The starting design is a nanobody for which the model finds no reliable placement on its target, the ribosomal silencing factor RsfS from Clostridia. All structures and outcomes here are computed, and none has been checked by experiment.

Target: MESNQNLAEEIGRLIDSKKGDDIVILDLRGISSVADYFVIASGNSDRQVVAIADHVEDELAKHGIYSKYKDGMKTGRWVVIDYHDILVHIFHKEERDYYNLERLWNDAKKIVLTVDSKGSIHYN

Starting nanobody: QVQLVESGGGLVRTGGSLRLSCAASGSISSDSLFKWYRQAPGLQREWIATIVDPDYANYASSVEGRFTGSRENEETVYLYLNNLEPEDTAVYYCEVVLLRSGKYYWGQGTQVTVSS

Modelled complex:
Amino acid sequence: MESNQNLAEEIGRLIDSKKGDDIVILDLRGISSVADYFVIASGNSDRQVVAIADHVEDELAKHGIYSKYKDGMKTGRWVVIDYHDILVHIFHKEERDYYNLERLWNDAKKIVLTVDSKGSIHYN
Amino acid sequence: QVQLVESGGGLVRTGGSLRLSCAASGSISSDSLFKWYRQAPGLQREWIATIVDPDYANYASSVEGRFTGSRENEETVYLYLNNLEPEDTAVYYCEVVLLRSGKYYWGQGTQVTVSS
């Protein structure tokens, strides 16, 4: 598997472990030059959004993977973590539908992460 | 900090055309997208177009086929309004969204008035 796809999926698992909701991975390869993947998720509160973002960064740093940039932590309404070819977008639930990033590109392949009671990921 | 200025609004008769522009002052990246909204008196703000790059845009069904967005460069987008009807009367706003930082900025709006 592509290393960036594996990383995007691992980010999805980290978000899920912190109870992030509605986790979607957009495969933008061949569609957009912005990034290879978007990882998009929601938190129920600004505090949860910040906690998810910190968790993702802390766990990836343990494996020597560092973000280039992170923003939005002050408000917890929309946090972006820049892993170069992967952009992680963590929204407060109230903001998620307003920006609707998963519908920007109609041609994008969507991987909807569904986690069962055993923590297993199910694809779209 | 980014500031957006919309322009090109005005009074036009039914069936007429206008070109709106939205210009950013300040440094923005090619990883940005622009959105157009409008708000008629007494109504909720309505999304009408998203312009991602020169070759990709989406439109609300209420304006598709009549309105066309284009992106001149990283700082400037246009919205061409054709076959205008009185119900298109509204303040038109642009928004820029910086996808790598999750920052967004709004313009102050430009008034479009369509007379019968």

Numbering runs sequentially along each chain, without an antibody scheme. Residues belong to the nanobody unless assigned to the target.

## Design 1

V52Y/D55R/K103R changes two CDR2 residues and one in CDR3, none with defined contacts yet. The design ranks better and is carried forward. Tyr52 hydrogen-bonds to target Ser32 and lies against target Val34, Leu104 and Trp105. Arg103 forms a salt bridge with target Asp71, while Arg55 grazes target Asp107. Covering a hydrophobic patch and pairing charges may together settle the nanobody.

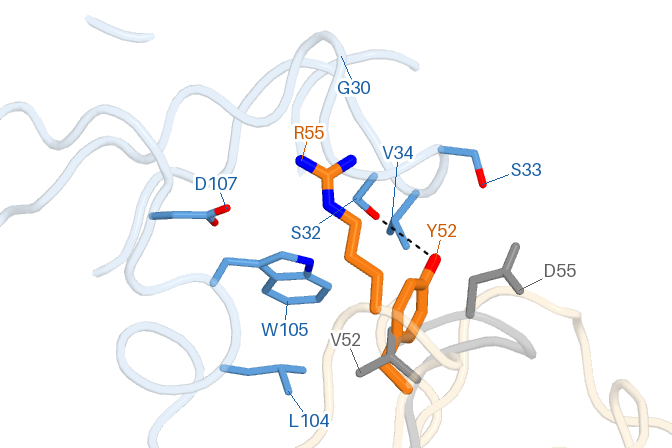
V52Y/D55R near target Ser32, Val34, Trp105 and Asp107, with old side chains gray, new ones orange and target residues blue. Throughout, dashed lines are the polar contacts of just the one model drawn; only those that persist from model to model count as bonds in the text.

## Design 2

K35R replaces a CDR1 lysine that hydrogen-bonds to the backbone of target Tyr98. The predicted effect is positive, and the swap is kept. Arg35 bonds to the backbones of target Tyr98 and Tyr99, and both it and Glu95 rest against the latter. Arginine's broad guanidinium group probably spans two carbonyls more readily than lysine's amine.

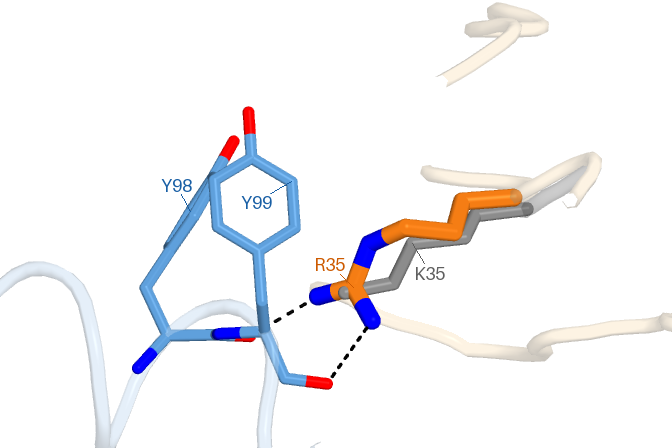
K35R beside target Tyr98 and Tyr99.

## Design 3

In Y56Q/A57Q/G102P, the outgoing Tyr56 contacts target Ile31, Leu104 and Trp105 and hydrogen-bonds to target Asp107. Ala57 just reaches target Leu104, and Gly102 skims target Trp78 and Val80. The combination is predicted to be advantageous and becomes the best design so far.

Pro102 sits against target Asp71, Trp78 and Val80. Nearby, Leu99 gains target Trp78 and Ser101 bonds to target Asp71. In CDR2, Asn58 gains a bond to the backbone of target Arg103, but Gln56 keeps only target Leu104 and Trp105, Tyr52 keeps only the latter, and Gln57 stays marginal. A fuller, stiffer CDR3 may outweigh those losses.

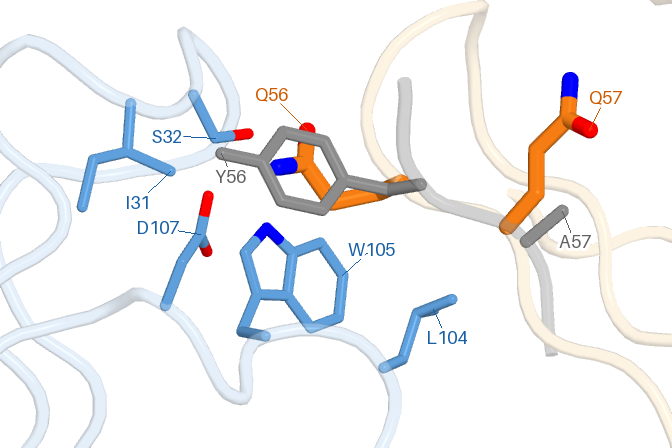
Y56Q/A57Q near target Ile31, Leu104, Trp105 and Asp107.

## Design 4

V97I/R100K/P102R replaces the new proline along with Val97, which contacts target Trp78 and Tyr99, and Arg100. That arginine forms a salt bridge with target Asp82, bonds to the backbone of target Val34 and leans on target Leu87. The result ranks far worse, with no reliable placement. Lysine preserves charge but perhaps not the bonding geometry, and arginine may fit proline's site poorly.

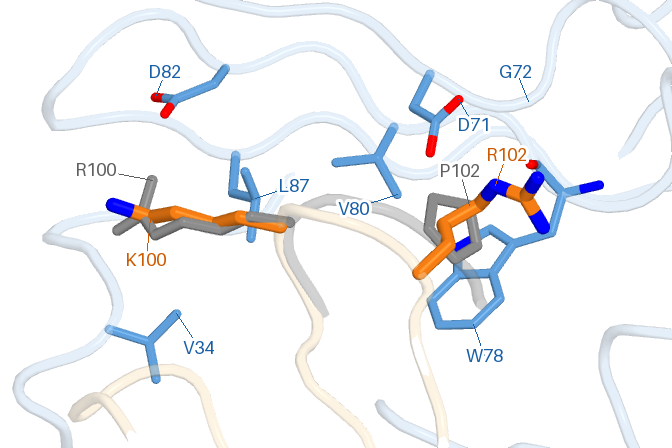
R100K/P102R near target Val34, Asp71, Trp78 and Asp82.

## Design 5

E95I/L99M/R100F/S101N alters Arg100, the hydrogen bonds from Glu95 to target Tyr99 and from Ser101 to target Asp71, and Leu99's contact with target Trp78 and Leu101. By the model, this design is far less likely to bind. It finds no settled position, possibly because nonpolar side chains at 95 and 100 cannot replace the polar bonds.

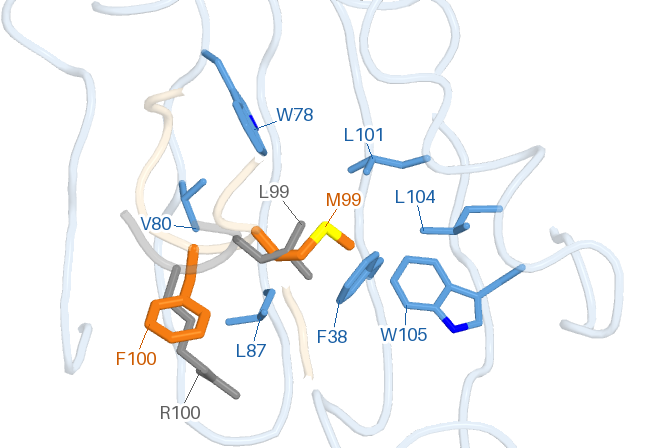
L99M/R100F near target Trp78, Leu87 and Leu101.

## Design 6

R35K/Y52A/Q56Y/Q57A restores three starting residues and trims Tyr52, which touches target Trp105. The predicted effect is strongly negative. Lys35 bonds only to target Tyr98. Ala52 and Tyr56 still reach target Trp105, but Asp31, Leu33 and Tyr104 lose target Val34, Leu104 and Trp78, respectively. Undoing the second design's swap probably contributes.

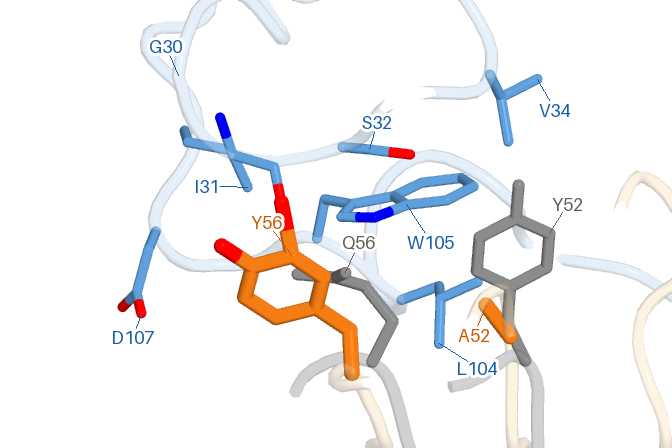
Y52A/Q56Y near target Ile31, Leu104 and Trp105.

## Design 7

T50L/Q56Y/R100Y exchanges Arg100 and two residues touching target Leu104. A much weaker binder is expected, and no dependable complex emerges. One likely cost is that tyrosine cannot form the salt bridge with target Asp82.

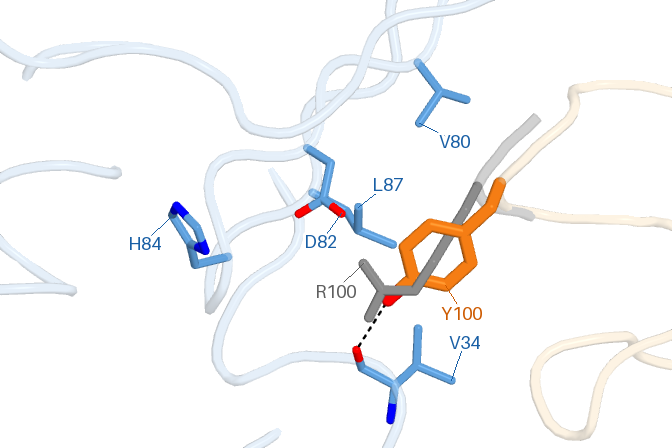
R100Y near target Val34, Asp82 and Leu87.

## Design 8

Q56V/L99I/Y104E changes Gln56, beside target Leu104 and Trp105, and two residues resting on target Trp78. It ranks worse. Val56 preserves its contacts, but Ile99 only brushes its surroundings. Glu104 gives up the ring's packing and hydrogen-bonds to target Tyr99, while Glu95 switches to target Tyr98. Poorer coverage of target Trp78 is a plausible cause.

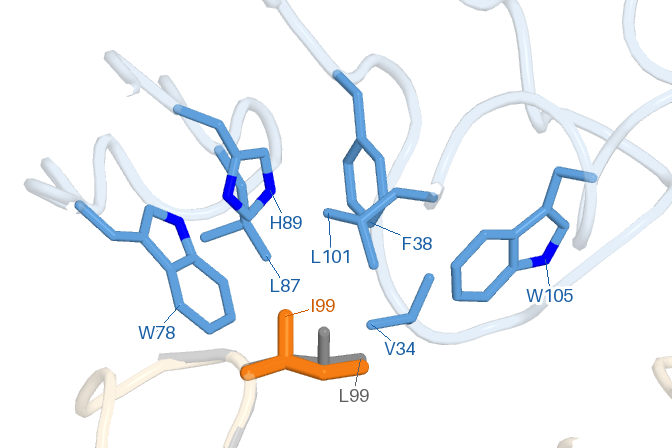
L99I near target Phe38, Trp78, Leu101 and Trp105.

## Design 9

L33T/S101R/P102T replaces Leu33, which touches target Leu104, and the serine and proline beside target Asp71. These swaps are predicted to be severely damaging. With no trustworthy complex to inspect, lost hydrophobic contact and a reshaped CDR3 are only possibilities.

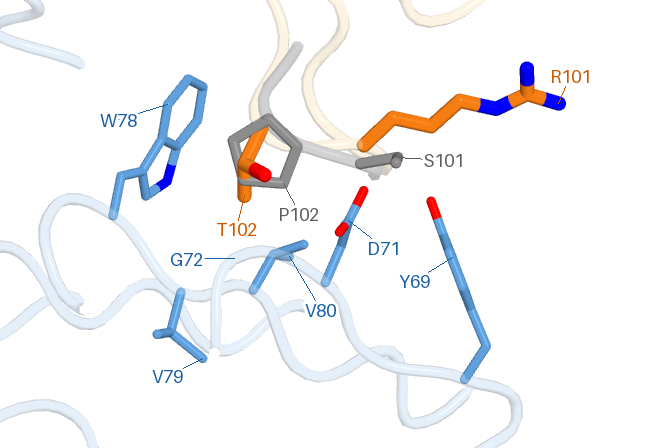
S101R/P102T near target Asp71, Trp78 and Val80.

## Design 10

Q56T/N58S/Y104S shortens Gln56, Asn58 and Tyr104. Both amides contact target Leu104, Asn58 also bonds to the backbone of target Arg103, and the tyrosine covers target Trp78 and Tyr99. The design ranks far worse and has no clear binding position, so contacts cannot show which swap is responsible.

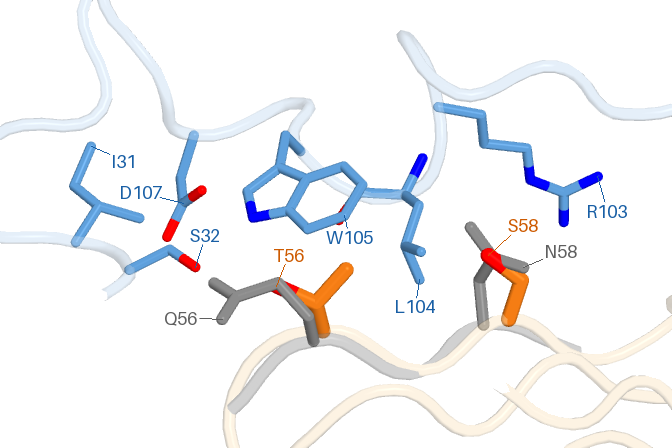
Q56T/N58S, laid onto the earlier design's pose, near target Arg103, Leu104 and Trp105.

## Design 11

R35A/T50N/R100N/S101R removes both backbone-bonding arginines, along with Thr50 on target Leu104 and Ser101 on target Asp71. Binding becomes far less likely, by the model, and the placement is unresolved. Losing several polar anchors at once may be the reason.

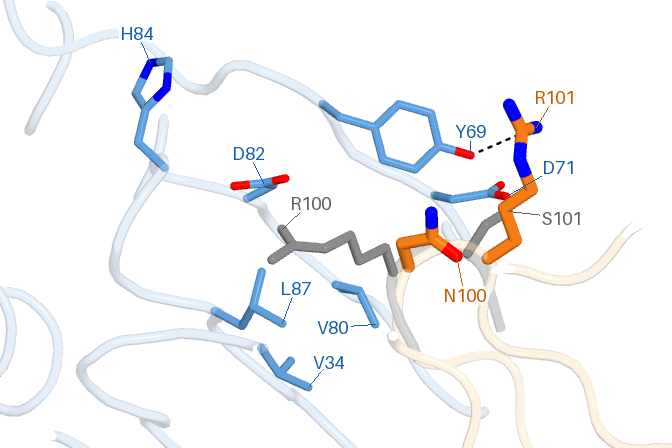
R100N/S101R near target Val34, Asp71 and Asp82.

## Design 12

R35Y/Y52I/R100V exchanges the same arginines and the ring lying on target Trp105. The predicted effect is sharply negative, leaving no credible docking. Valine lacks the reach and charge to pair with target Asp82, though the other swaps may also matter.

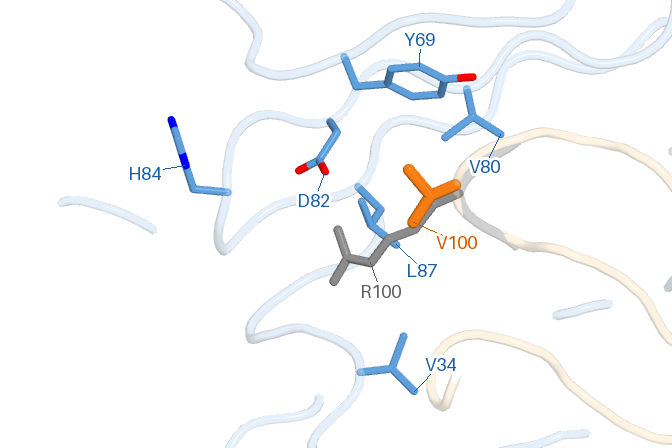
R100V near target Val34, Asp82 and Leu87.

## Design 13

R35L/T50S/N58L/Y59W changes Arg35 at target Tyr98 and Tyr99, Thr50 at target Leu104, and two residues hydrogen-bonded to target Arg103. The set is predicted to be tolerated, ranking about the same, and is not carried forward. The hydrogen bonds disappear and Ser50 and Trp59 make only glancing contact, but both new leucines keep their predecessors' packing. Leu99 shifts from target Leu101 to target Trp105. Nonpolar contact may compensate for the missing bonds.

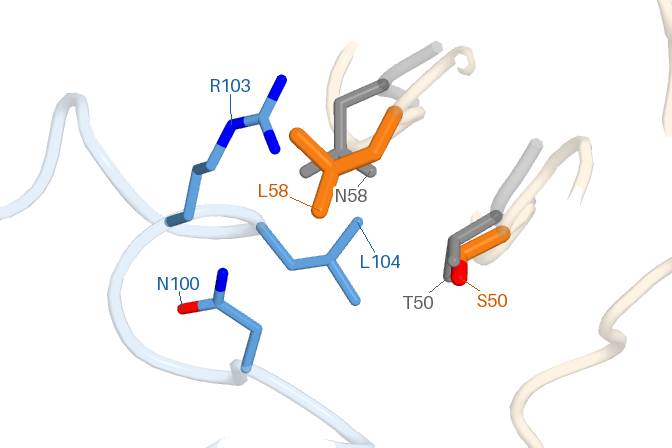
T50S/N58L near target Arg103 and Leu104.

## Design 14

In L33I/Y52I/Y59W, the old residues meet target Leu104, Trp105 and Arg103, respectively. This design ranks far worse and cannot be placed with confidence. Since Y59W appears in the tolerated set above, suspicion falls on the isoleucines, whose branching near the backbone may fit poorly.

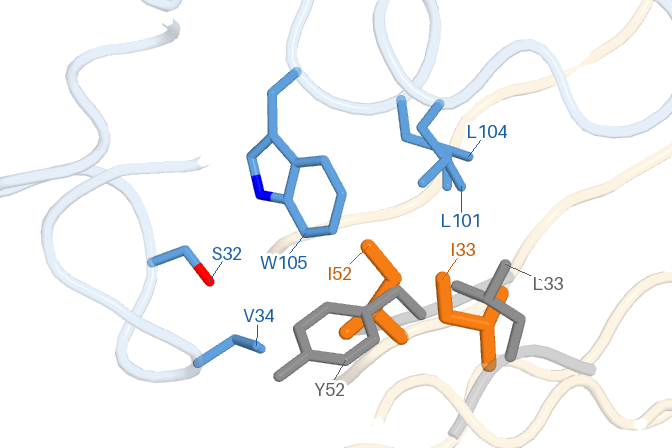
L33I/Y52I near target Val34, Leu104 and Trp105.

## Design 15

Q56G/R100K/S101A alters contacts with target Leu104 and Trp105, the salt bridge to target Asp82 and the hydrogen bond to target Asp71. It is expected to be a far weaker binder, and no firm arrangement is found. Positive charge alone may not suffice at 100, although glycine could also loosen CDR2.

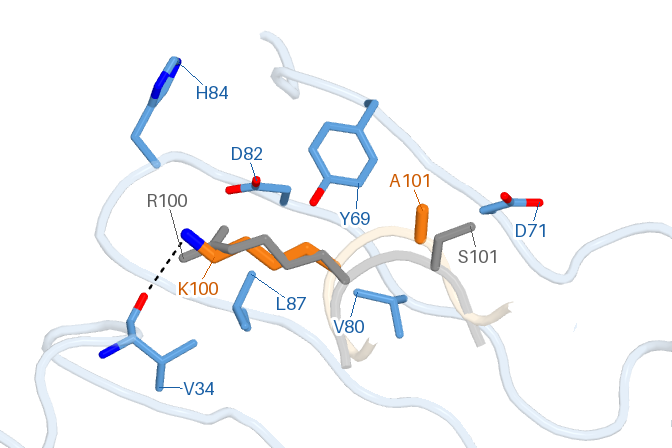
R100K/S101A near target Val34, Asp71 and Asp82.

## Design 16

R35K/S101G/P102A shrinks the arginine on target Tyr99 and the pair against target Asp71. The swaps are predicted to be damaging. Lys35 again bonds only to target Tyr98, Gly101 scarcely reaches the target, and Ala102 retains target Trp78 and Val80 but loses target Asp71. Leu33 and Leu99 also shed contacts. The lysine and a more flexible CDR3 probably share the cost.

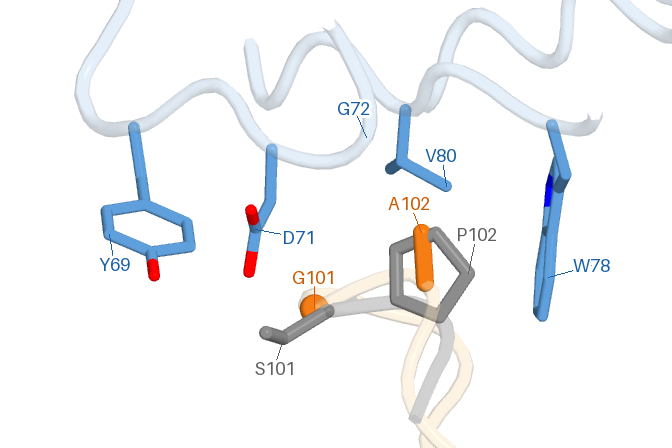
S101G/P102A near target Asp71, Trp78 and Val80.

## Design 17

N58S/L98N/S101A/Y104P replaces the hydrogen-bonding Asn58 and Ser101, Tyr104 on target Trp78 and Tyr99, and Leu98, which has no consistent target contact. It ranks far better than the best design so far and is kept.

Ser58 and Ala101 stay in contact without their hydrogen bonds, Asn98 remains unengaged, and Pro104 only grazes target Tyr99. Elsewhere, Arg55 gains target Ile31 and a bond to the backbone of target Gly30, Leu99 adds target Trp105, and Asp31 loses target Val34. These contacts hardly explain so large a gain; a more favorable CDR3 shape might.

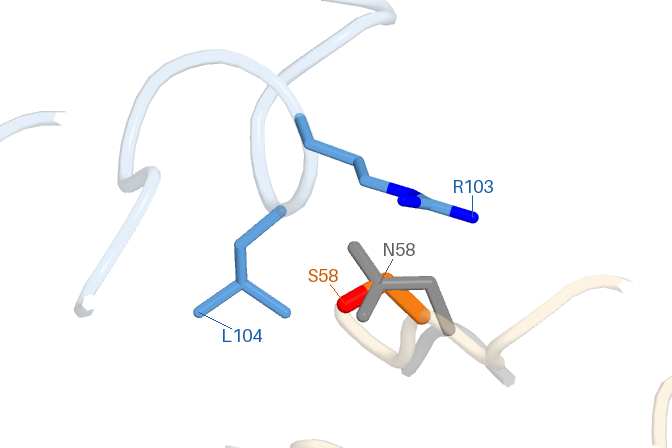
N58S beside target Arg103 and Leu104.

## What the predictions favor

Design 17 is the overall best, combining its swaps with those of designs 1, 2 and 3. It ranks far better than the start and has a confidently predicted interface.

Final nanobody: QVQLVESGGGLVRTGGSLRLSCAASGSISSDSLFRWYRQAPGLQREWIATIYDPRQQSYASSVEGRFTGSRENEETVYLYLNNLEPEDTAVYYCEVVNLRAPRPYWGQGTQVTVSS

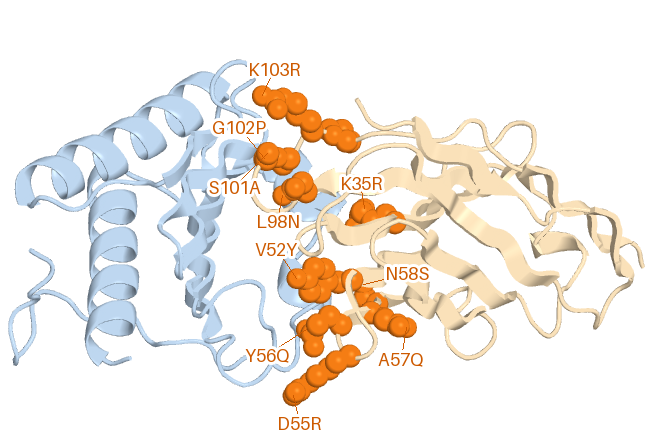
The final complex, with the target pale blue, the nanobody pale orange and side chains that differ from the start as orange spheres.

The predictions favor hydrophobic coverage of two patches: Val97, Leu99 and Pro102 around target Trp78, and Thr50, Tyr52 and Gln56 across target Leu104 and Trp105. Arginines at 55, 100 and 103 pair with target Asp107, Asp82 and Asp71, respectively. Arg35, Tyr37 and Glu95 hold target Tyr98 and Tyr99. Arginine over lysine at 35 is the only preference tested alone, and leucine there is tolerated in one combination.

Small side chains can serve at 58 and 101, and 104 need not be aromatic. The predictions argue against replacing Leu33, Tyr52, Gln56, Leu99 or Pro102, although those swaps always come with others. Above all, they favor keeping Arg100: every design that replaces it, even with lysine, ranks far worse.